Nanobody design against an IS30-like helix-turn-helix domain

A binding site that is part oily, part charged sets a chemical problem: the binder must bury greasy surface without stranding a charge or leaving a polar group without a partner. The target here is the transposase IS30-like HTH domain-containing protein from Enterobacteriaceae. Helix-turn-helix domains commonly bind DNA. The binder is a nanobody, a single antibody domain that makes contact mostly through three loops, CDR1, CDR2 and CDR3. Every structure and every outcome below is a computer prediction, not a measurement, so whether any design really binds is unknown.

Target sequence: MGCKSGRTWTREELRLLEQHAGKLGVSELARLLGRSTQSVYNRAMRHGLSLRIVTEDEHDQYLCRELYKAGLSIAVIAQKMEMTRNRVFHIVCQAE

Starting nanobody sequence: QVQLVESGGGLVQAGGSLRLSCAASGFTFGNVIMRWYRQAPGKEREWVAAIDWGDGSTYYADSVKGRFTISRDNAKNTVYLQMNSLKPEDTAVYYCNVLSASLGGPFRSYWGQGTQVTVSA

Co-folded model of the target and the binder:
Amino acid sequence: MGCKSGRTWTREELRLLEQHAGKLGVSELARLLGRSTQSVYNRAMRHGLSLRIVTEDEHDQYLCRELYKAGLSIAVIAQKMEMTRNRVFHIVCQAE
Amino acid sequence: QVQLVESGGGLVQAGGSLRLSCAASGFTFGNVIMRWYRQAPGKEREWVAAIDWGDGSTYYADSVKGRFTISRDNAKNTVYLQMNSLKPEDTAVYYCNVLSASLGGPFRSYWGQGTQVTVSA
Repeated sequence: MGCKSGRTWTREELRLLEQHAGKLGVSELARLLGRSTQSVYNRAMRHGLSLRIVTEDEHDQYLCRELYKAGLSIAVIAQKMEMTRNRVFHIVCQAE
Repeated sequence: QVQLVESGGGLVQAGGSLRLSCAASGFTFGNVIMRWYRQAPGKEREWVAAIDWGDGSTYYADSVKGRFTISRDNAKNTVYLQMNSLKPEDTAVYYCNVLSASLGGPFRSYWGQGTQVTVSA
């Protein structure tokens, strides 16, 4: 079953695109829709949808800071996140 | 009102030692990181050392590792920077800093006024 460029987008596919844009990475969203990543980019652009998501690294940095705000020590966060203590320390210290 | 007061700076010969103190008041200690920064004339302020108040872990910039030691006295709400084997390039104004964190709120940073350290050749 091939889903290549040139295939008309269905209403359900558009609904899924709108639902997941910005929440799933473009590769995962393409896989979900059975479309190429280029097709997903082109369609999202046509509809004014942003496909930028928080990267795994940005997500991990956010979690470290929120865990520290919640009272966890840098050592505990490092263990839970499987990071070095030095890495967690620098993530927390870059917060404003 | 948060207050940070540095002391212990001065003039010292290369190879010598100084101990800086930072007395902190006006906030509830919890998840905070106490830090030392320094700024030499014409240069950007740079981080030197830090201590996590909660677990006592210490962290150092590569340029001072093995020569400087950060420590704390919980009873006095005071952080120390023991500076050994001082070099002329350690000459700077040294600033105490507190980074505080709270659930549901922002991180906030507080600065002291600084204390001058001058290391002569």

Residues are numbered sequentially along each chain. The modelled site lies on target helices and the loop between them. Its oily part includes I74, F89, V92 and C93; its charged part includes R65, K69, R85 and E96. In the starting design, nanobody I33, W47, A50 and Y59 pack around target F89, while L99 and F107 in CDR3 cover V92. Nanobody N31 and D52 supply polar contacts near target Y68, and L103 pairs with K69 backbone to backbone. Each design below changes one or two nanobody residues in the best design so far.

1. The first design carries N31V/D52A. In CDR1, N31 hydrogen-bonds to the backbone of target Y68 and L72; in CDR2, D52 hydrogen-bonds to Y68 and packs against I74. The design comes out far behind in the prediction, and the starting design stays the best so far. The model settles on no reliable placement, so there are no new contacts to read. Both mutations swap a polar side chain for an oily one, which probably costs hydrogen bonds, but the pair cannot say which loss matters more.

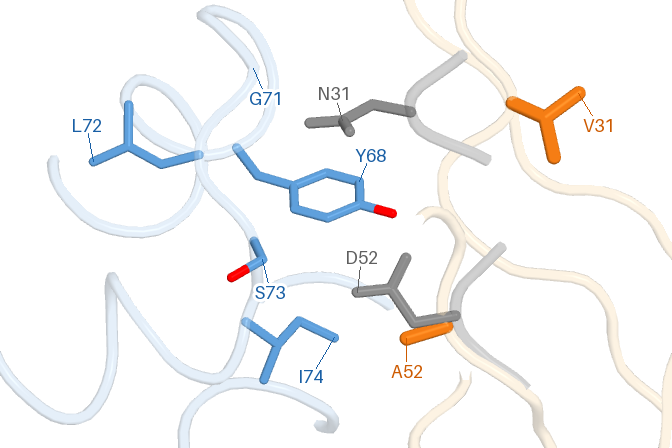
N31V/D52A, laid onto the earlier design's pose, with the old side chains gray, the new ones orange and target residues Y68, G71, L72, S73 and I74 blue. Here and below, any dashes link polar atoms that lie close in one sampled model; the description keeps to bonds found in a majority of the models.

2. The next design has D52S alone, at the same CDR2 position that touches target Y68 and I74. It too falls far behind in the prediction, and the best design so far is unchanged. Again no dependable pose emerges. Serine is polar but shorter than aspartate and uncharged, so a polar group by itself is probably not enough here.

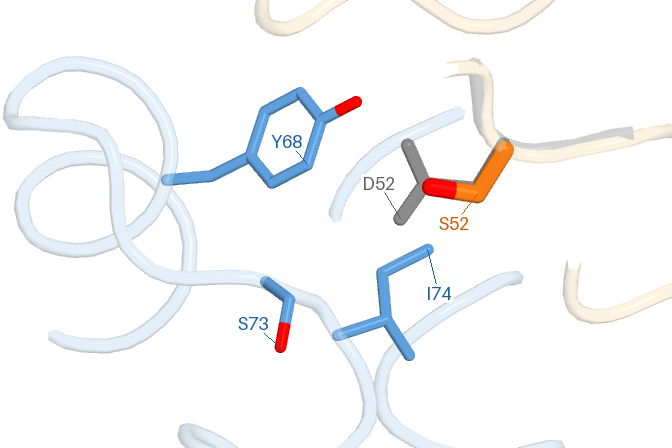
D52S, laid onto the earlier design's pose, beside target Y68, S73 and I74.

3. S102R changes a small CDR3 residue that only grazes target K69. The prediction puts this design far behind, and it is not carried forward. The model gives no trustworthy position for the arginine. A likely reason is charge: arginine and K69 are both positive and should repel.

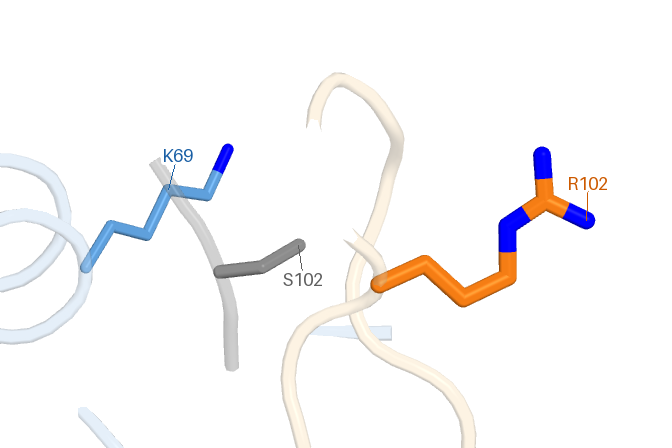
S102R, laid onto the earlier design's pose, beside target K69.

4. R35V replaces a charged residue at the end of CDR1 that makes only slight contact with target C93. The design comes out behind, by a plain margin rather than a large one, and the best design so far stands. With no settled pose for the valine, the contacts do not explain the result.

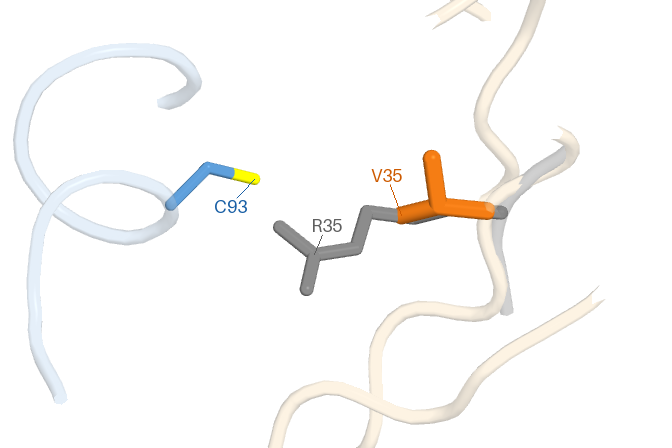
R35V, laid onto the earlier design's pose, beside target C93.

5. D52E/Y59F changes two CDR2 residues. D52 has the contacts described above; Y59 packs on target I74, R85, N86 and F89. This design comes out far ahead in the prediction and becomes the best design so far. E52 now packs on S73 and I74 and hydrogen-bonds to the backbone of I74, while F59 keeps its packing on I74, R85 and F89. Elsewhere, nanobody S109 gains a hydrogen bond to E96, and D55 loses its contacts with S73 and A75. Glutamate keeps the negative charge on a longer side chain, which may help it reach I74, but the two mutations came together and the credit cannot be divided.

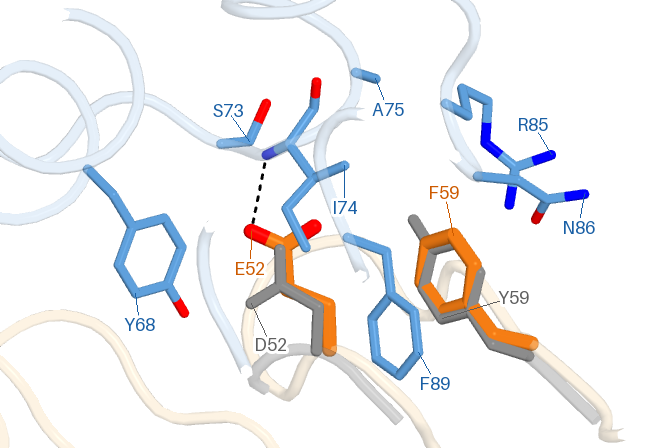
D52E/Y59F, with target Y68, S73, I74, A75, R85, N86 and F89.

6. S57R, built on that new best, alters a small CDR2 residue lying just within reach of target R85. It lands far behind in the prediction, so the best design so far is kept. No firm pose is found. Two positive arginines close together would be expected to repel.

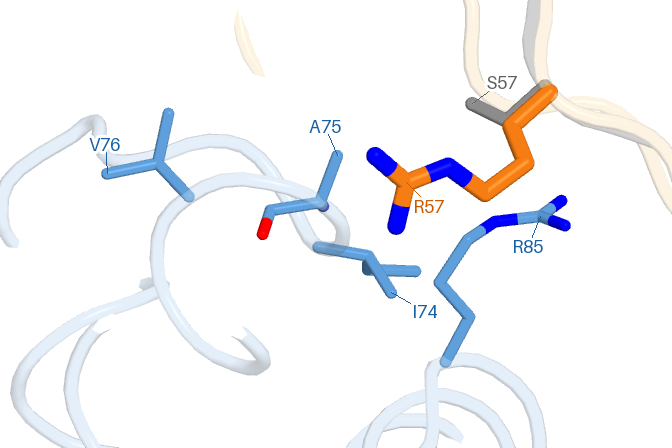
S57R, laid onto the earlier design's pose, with target I74, A75, V76 and R85.

7. S102K/F107S makes two changes in CDR3. S102 grazes target K69, and F107 packs broadly over R65, Y68, K69, V92 and A95. The pair drops far behind, and the best design so far remains. Neither new side chain is placed with confidence. Lysine brings another positive charge towards K69, and serine gives up a large oily surface; either could be to blame.

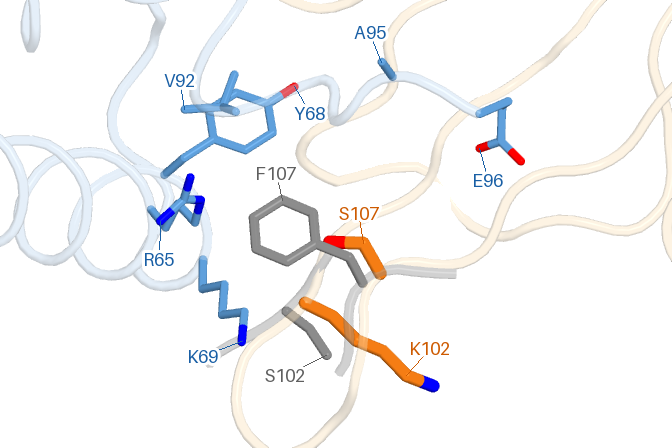
S102K/F107S, with target R65, Y68, K69, V92, A95 and E96.

8. R35Y returns to the end of CDR1, where R35 in the best design so far forms a salt bridge with target E96. The mutation leaves the design far behind in the prediction, and it is set aside. The tyrosine has no credible pose. It is neutral and cannot replace the salt bridge, though its bulky ring may be the greater difficulty.

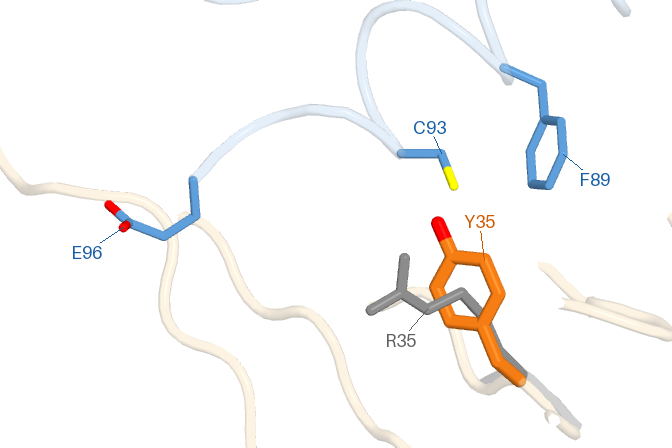
R35Y, with target F89, C93 and E96.

9. R35G removes the side chain at that same position, and with it the salt bridge to target E96. In the prediction this design is about level with the best design so far, which is retained. G35 makes no lasting contact. I33 gains packing on C93, while L99 and S109 lose their contacts with E96. The salt bridge therefore seems to add little overall, which makes tyrosine's size a likelier problem than its missing charge.

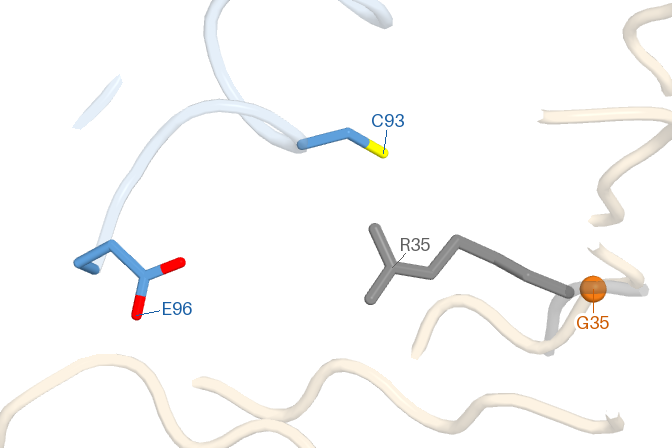
R35G, with target C93 and E96.

10. N31W changes the CDR1 asparagine that hydrogen-bonds to the backbone of target Y68 and L72 and packs on Y68 and G71. The design comes out far behind, and nothing is carried forward. The model cannot place the tryptophan reliably. A side chain this large probably does not fit where the smaller, polar asparagine sits.

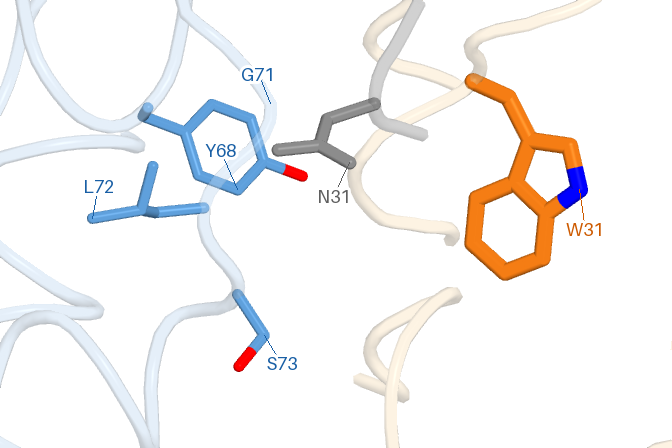
N31W, laid onto the earlier design's pose, with target Y68, G71, L72 and S73.

11. E52N/F59Y touches both CDR2 positions again. E52 packs on target S73 and I74 and bonds to the backbone of I74; F59 packs on I74, R85 and F89. The prediction places this design far behind, leaving the best design so far in place. No clear pose remains for either residue. Asparagine is polar but has no charge, which fits the earlier failure of serine at 52, though the change at 59 may also contribute.

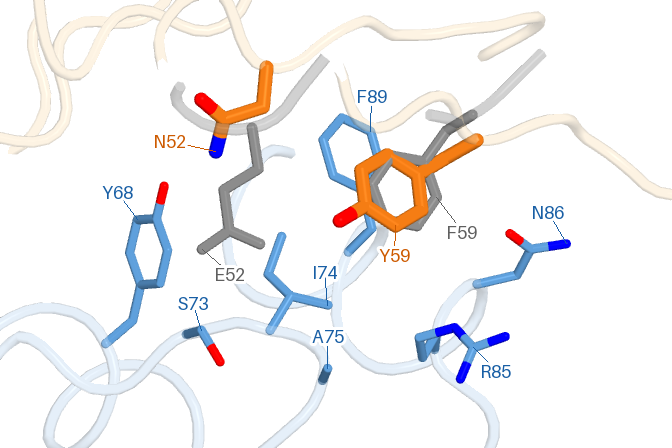
E52N/F59Y, with target Y68, S73, I74, A75, R85, N86 and F89.

12. T58I/S109A pairs a CDR2 mutation with one in CDR3. T58 lightly brushes target R85, and S109 hydrogen-bonds to E96. The result is behind, plainly but not hugely, and the best design so far holds. I58 has no steady contact and A109 only skims E96. D55 regains contacts with S73 and A75, but G105 loses its backbone bond to K69. Alanine's side chain cannot form the hydrogen bond that serine made, a plausible cost, although T58I may share the blame.

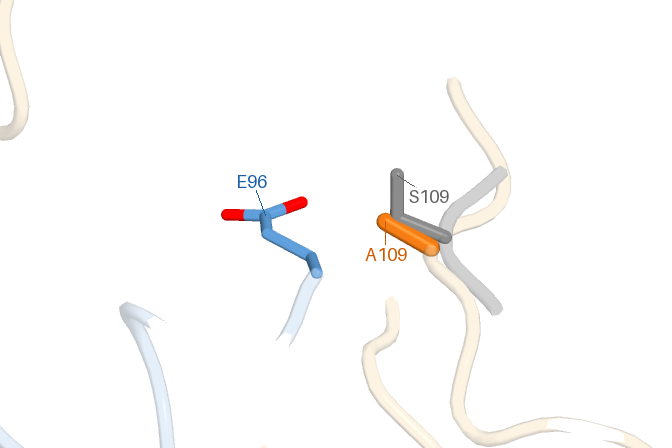
S109A, with target E96.

13. N31Y/S102P combines CDR1 and CDR3 changes. N31 holds the backbone of target Y68 and L72, while S102 sits at the edge of K69. This design falls far behind in the prediction and is dropped. No convincing pose survives. Tyrosine, like tryptophan, is much bulkier than asparagine, but the proline may do harm as well.

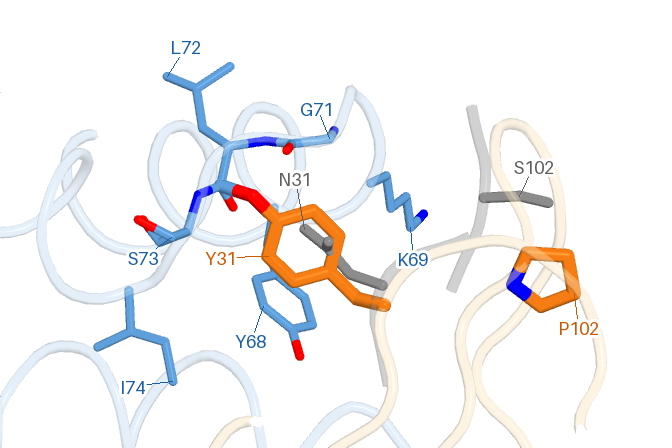
N31Y/S102P, with target Y68, K69, G71, L72, S73 and I74.

14. I33N/L103F changes two oily residues. I33 in CDR1 packs on target Y68; L103 in CDR3 packs on A70 and pairs with K69 through the backbone. The design ends up far behind, and the best design so far is untouched. Neither replacement has a reliable position. Placing polar asparagine in an oily contact is a likely cost, but the effect of L103F cannot be separated from it.

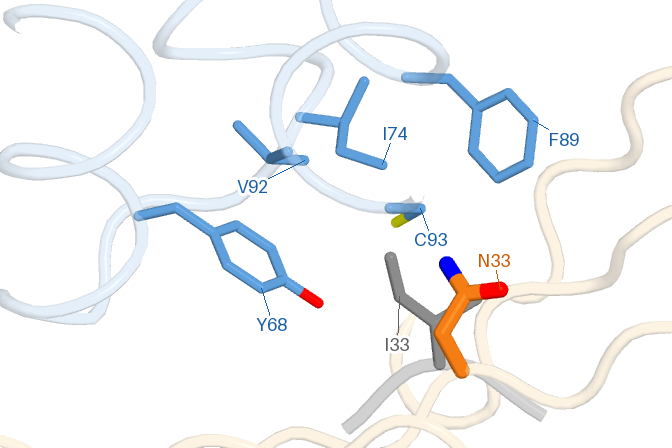
I33N, with target Y68, I74, F89, V92 and C93.

15. P106G changes a CDR3 residue that makes no steady contact with the target. This design comes out ahead in the prediction, by a plain margin, and becomes the best design so far. G106 just reaches K69, and L103 now packs on K69 too, while G105 gives up its backbone bond to the same residue. Glycine is more flexible than proline, so the loop may settle better, but the contacts alone hardly explain the gain.

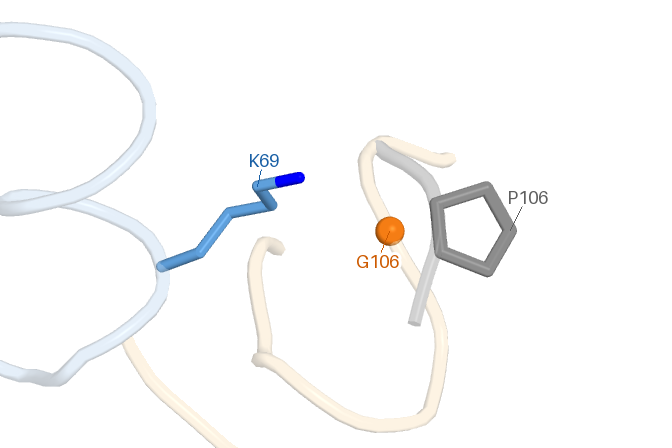
P106G, with target K69.

16. R35Y/L99Y acts on the salt bridge to target E96 and on a CDR3 leucine that packs on V92, C93 and E96. The prediction sets it far behind, and the best design so far keeps its place. No sound pose is found for either tyrosine. R35Y alone already fared as badly, so this pair says little about L99Y.

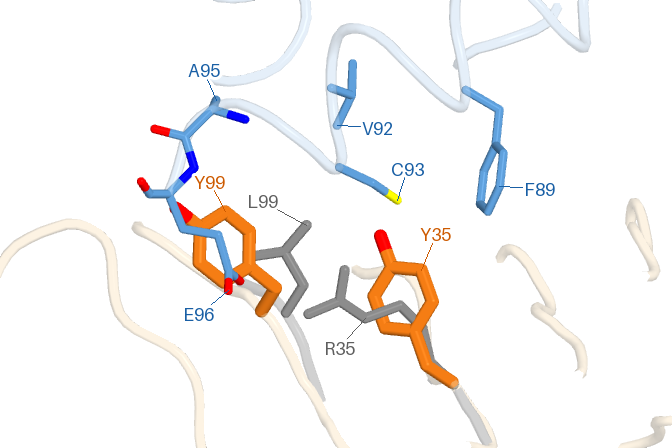
R35Y/L99Y, laid onto the earlier design's pose, with target F89, V92, C93, A95 and E96.

The overall best is therefore the starting nanobody with D52E, Y59F and P106G. It comes out far ahead of the start in the prediction, with a modelled interface of moderate confidence.

Final nanobody sequence: QVQLVESGGGLVQAGGSLRLSCAASGFTFGNVIMRWYRQAPGKEREWVAAIEWGDGSTFYADSVKGRFTISRDNAKNTVYLQMNSLKPEDTAVYYCNVLSASLGGGFRSYWGQGTQVTVSA

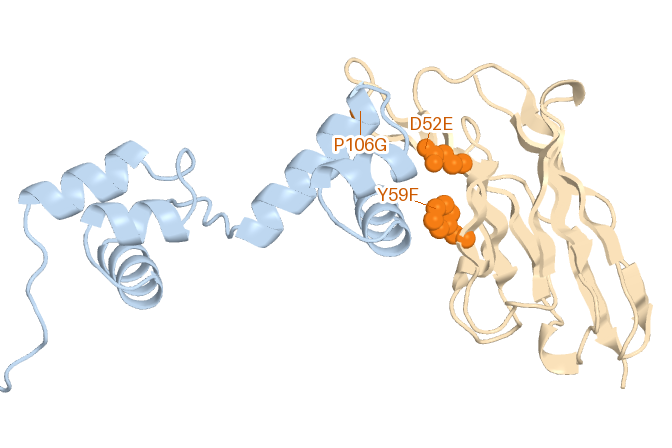
The whole final complex, target pale blue and nanobody pale orange, with the side chains that differ from the start, at 52, 59 and 106, as orange spheres.

What does this target want from a binder? The predictions favor an acidic residue at 52, beside target S73 and I74: serine fails there alone, and alanine and asparagine fail in company. Glutamate looks better than aspartate, but it arrived with Y59F, so the value of phenylalanine at 59 is also unproven by itself. At 31 they favor asparagine, which is polar and modest in size; tryptophan fails alone, valine and tyrosine only in pairs. Near target K69 and R85, positions 102 and 57 should stay small and free of positive charge. Position 35 tolerates glycine as well as arginine, but not tyrosine, and valine did worse in the starting design. Glycine suits 106. Oily side chains at 33, 99, 103 and 107 cover much of the modelled interface and seem worth keeping, though they were changed only alongside other mutations. Serine at 109 is a weaker case: its bond to E96 was lost with S109A, which came behind, but also with R35G, which came out level.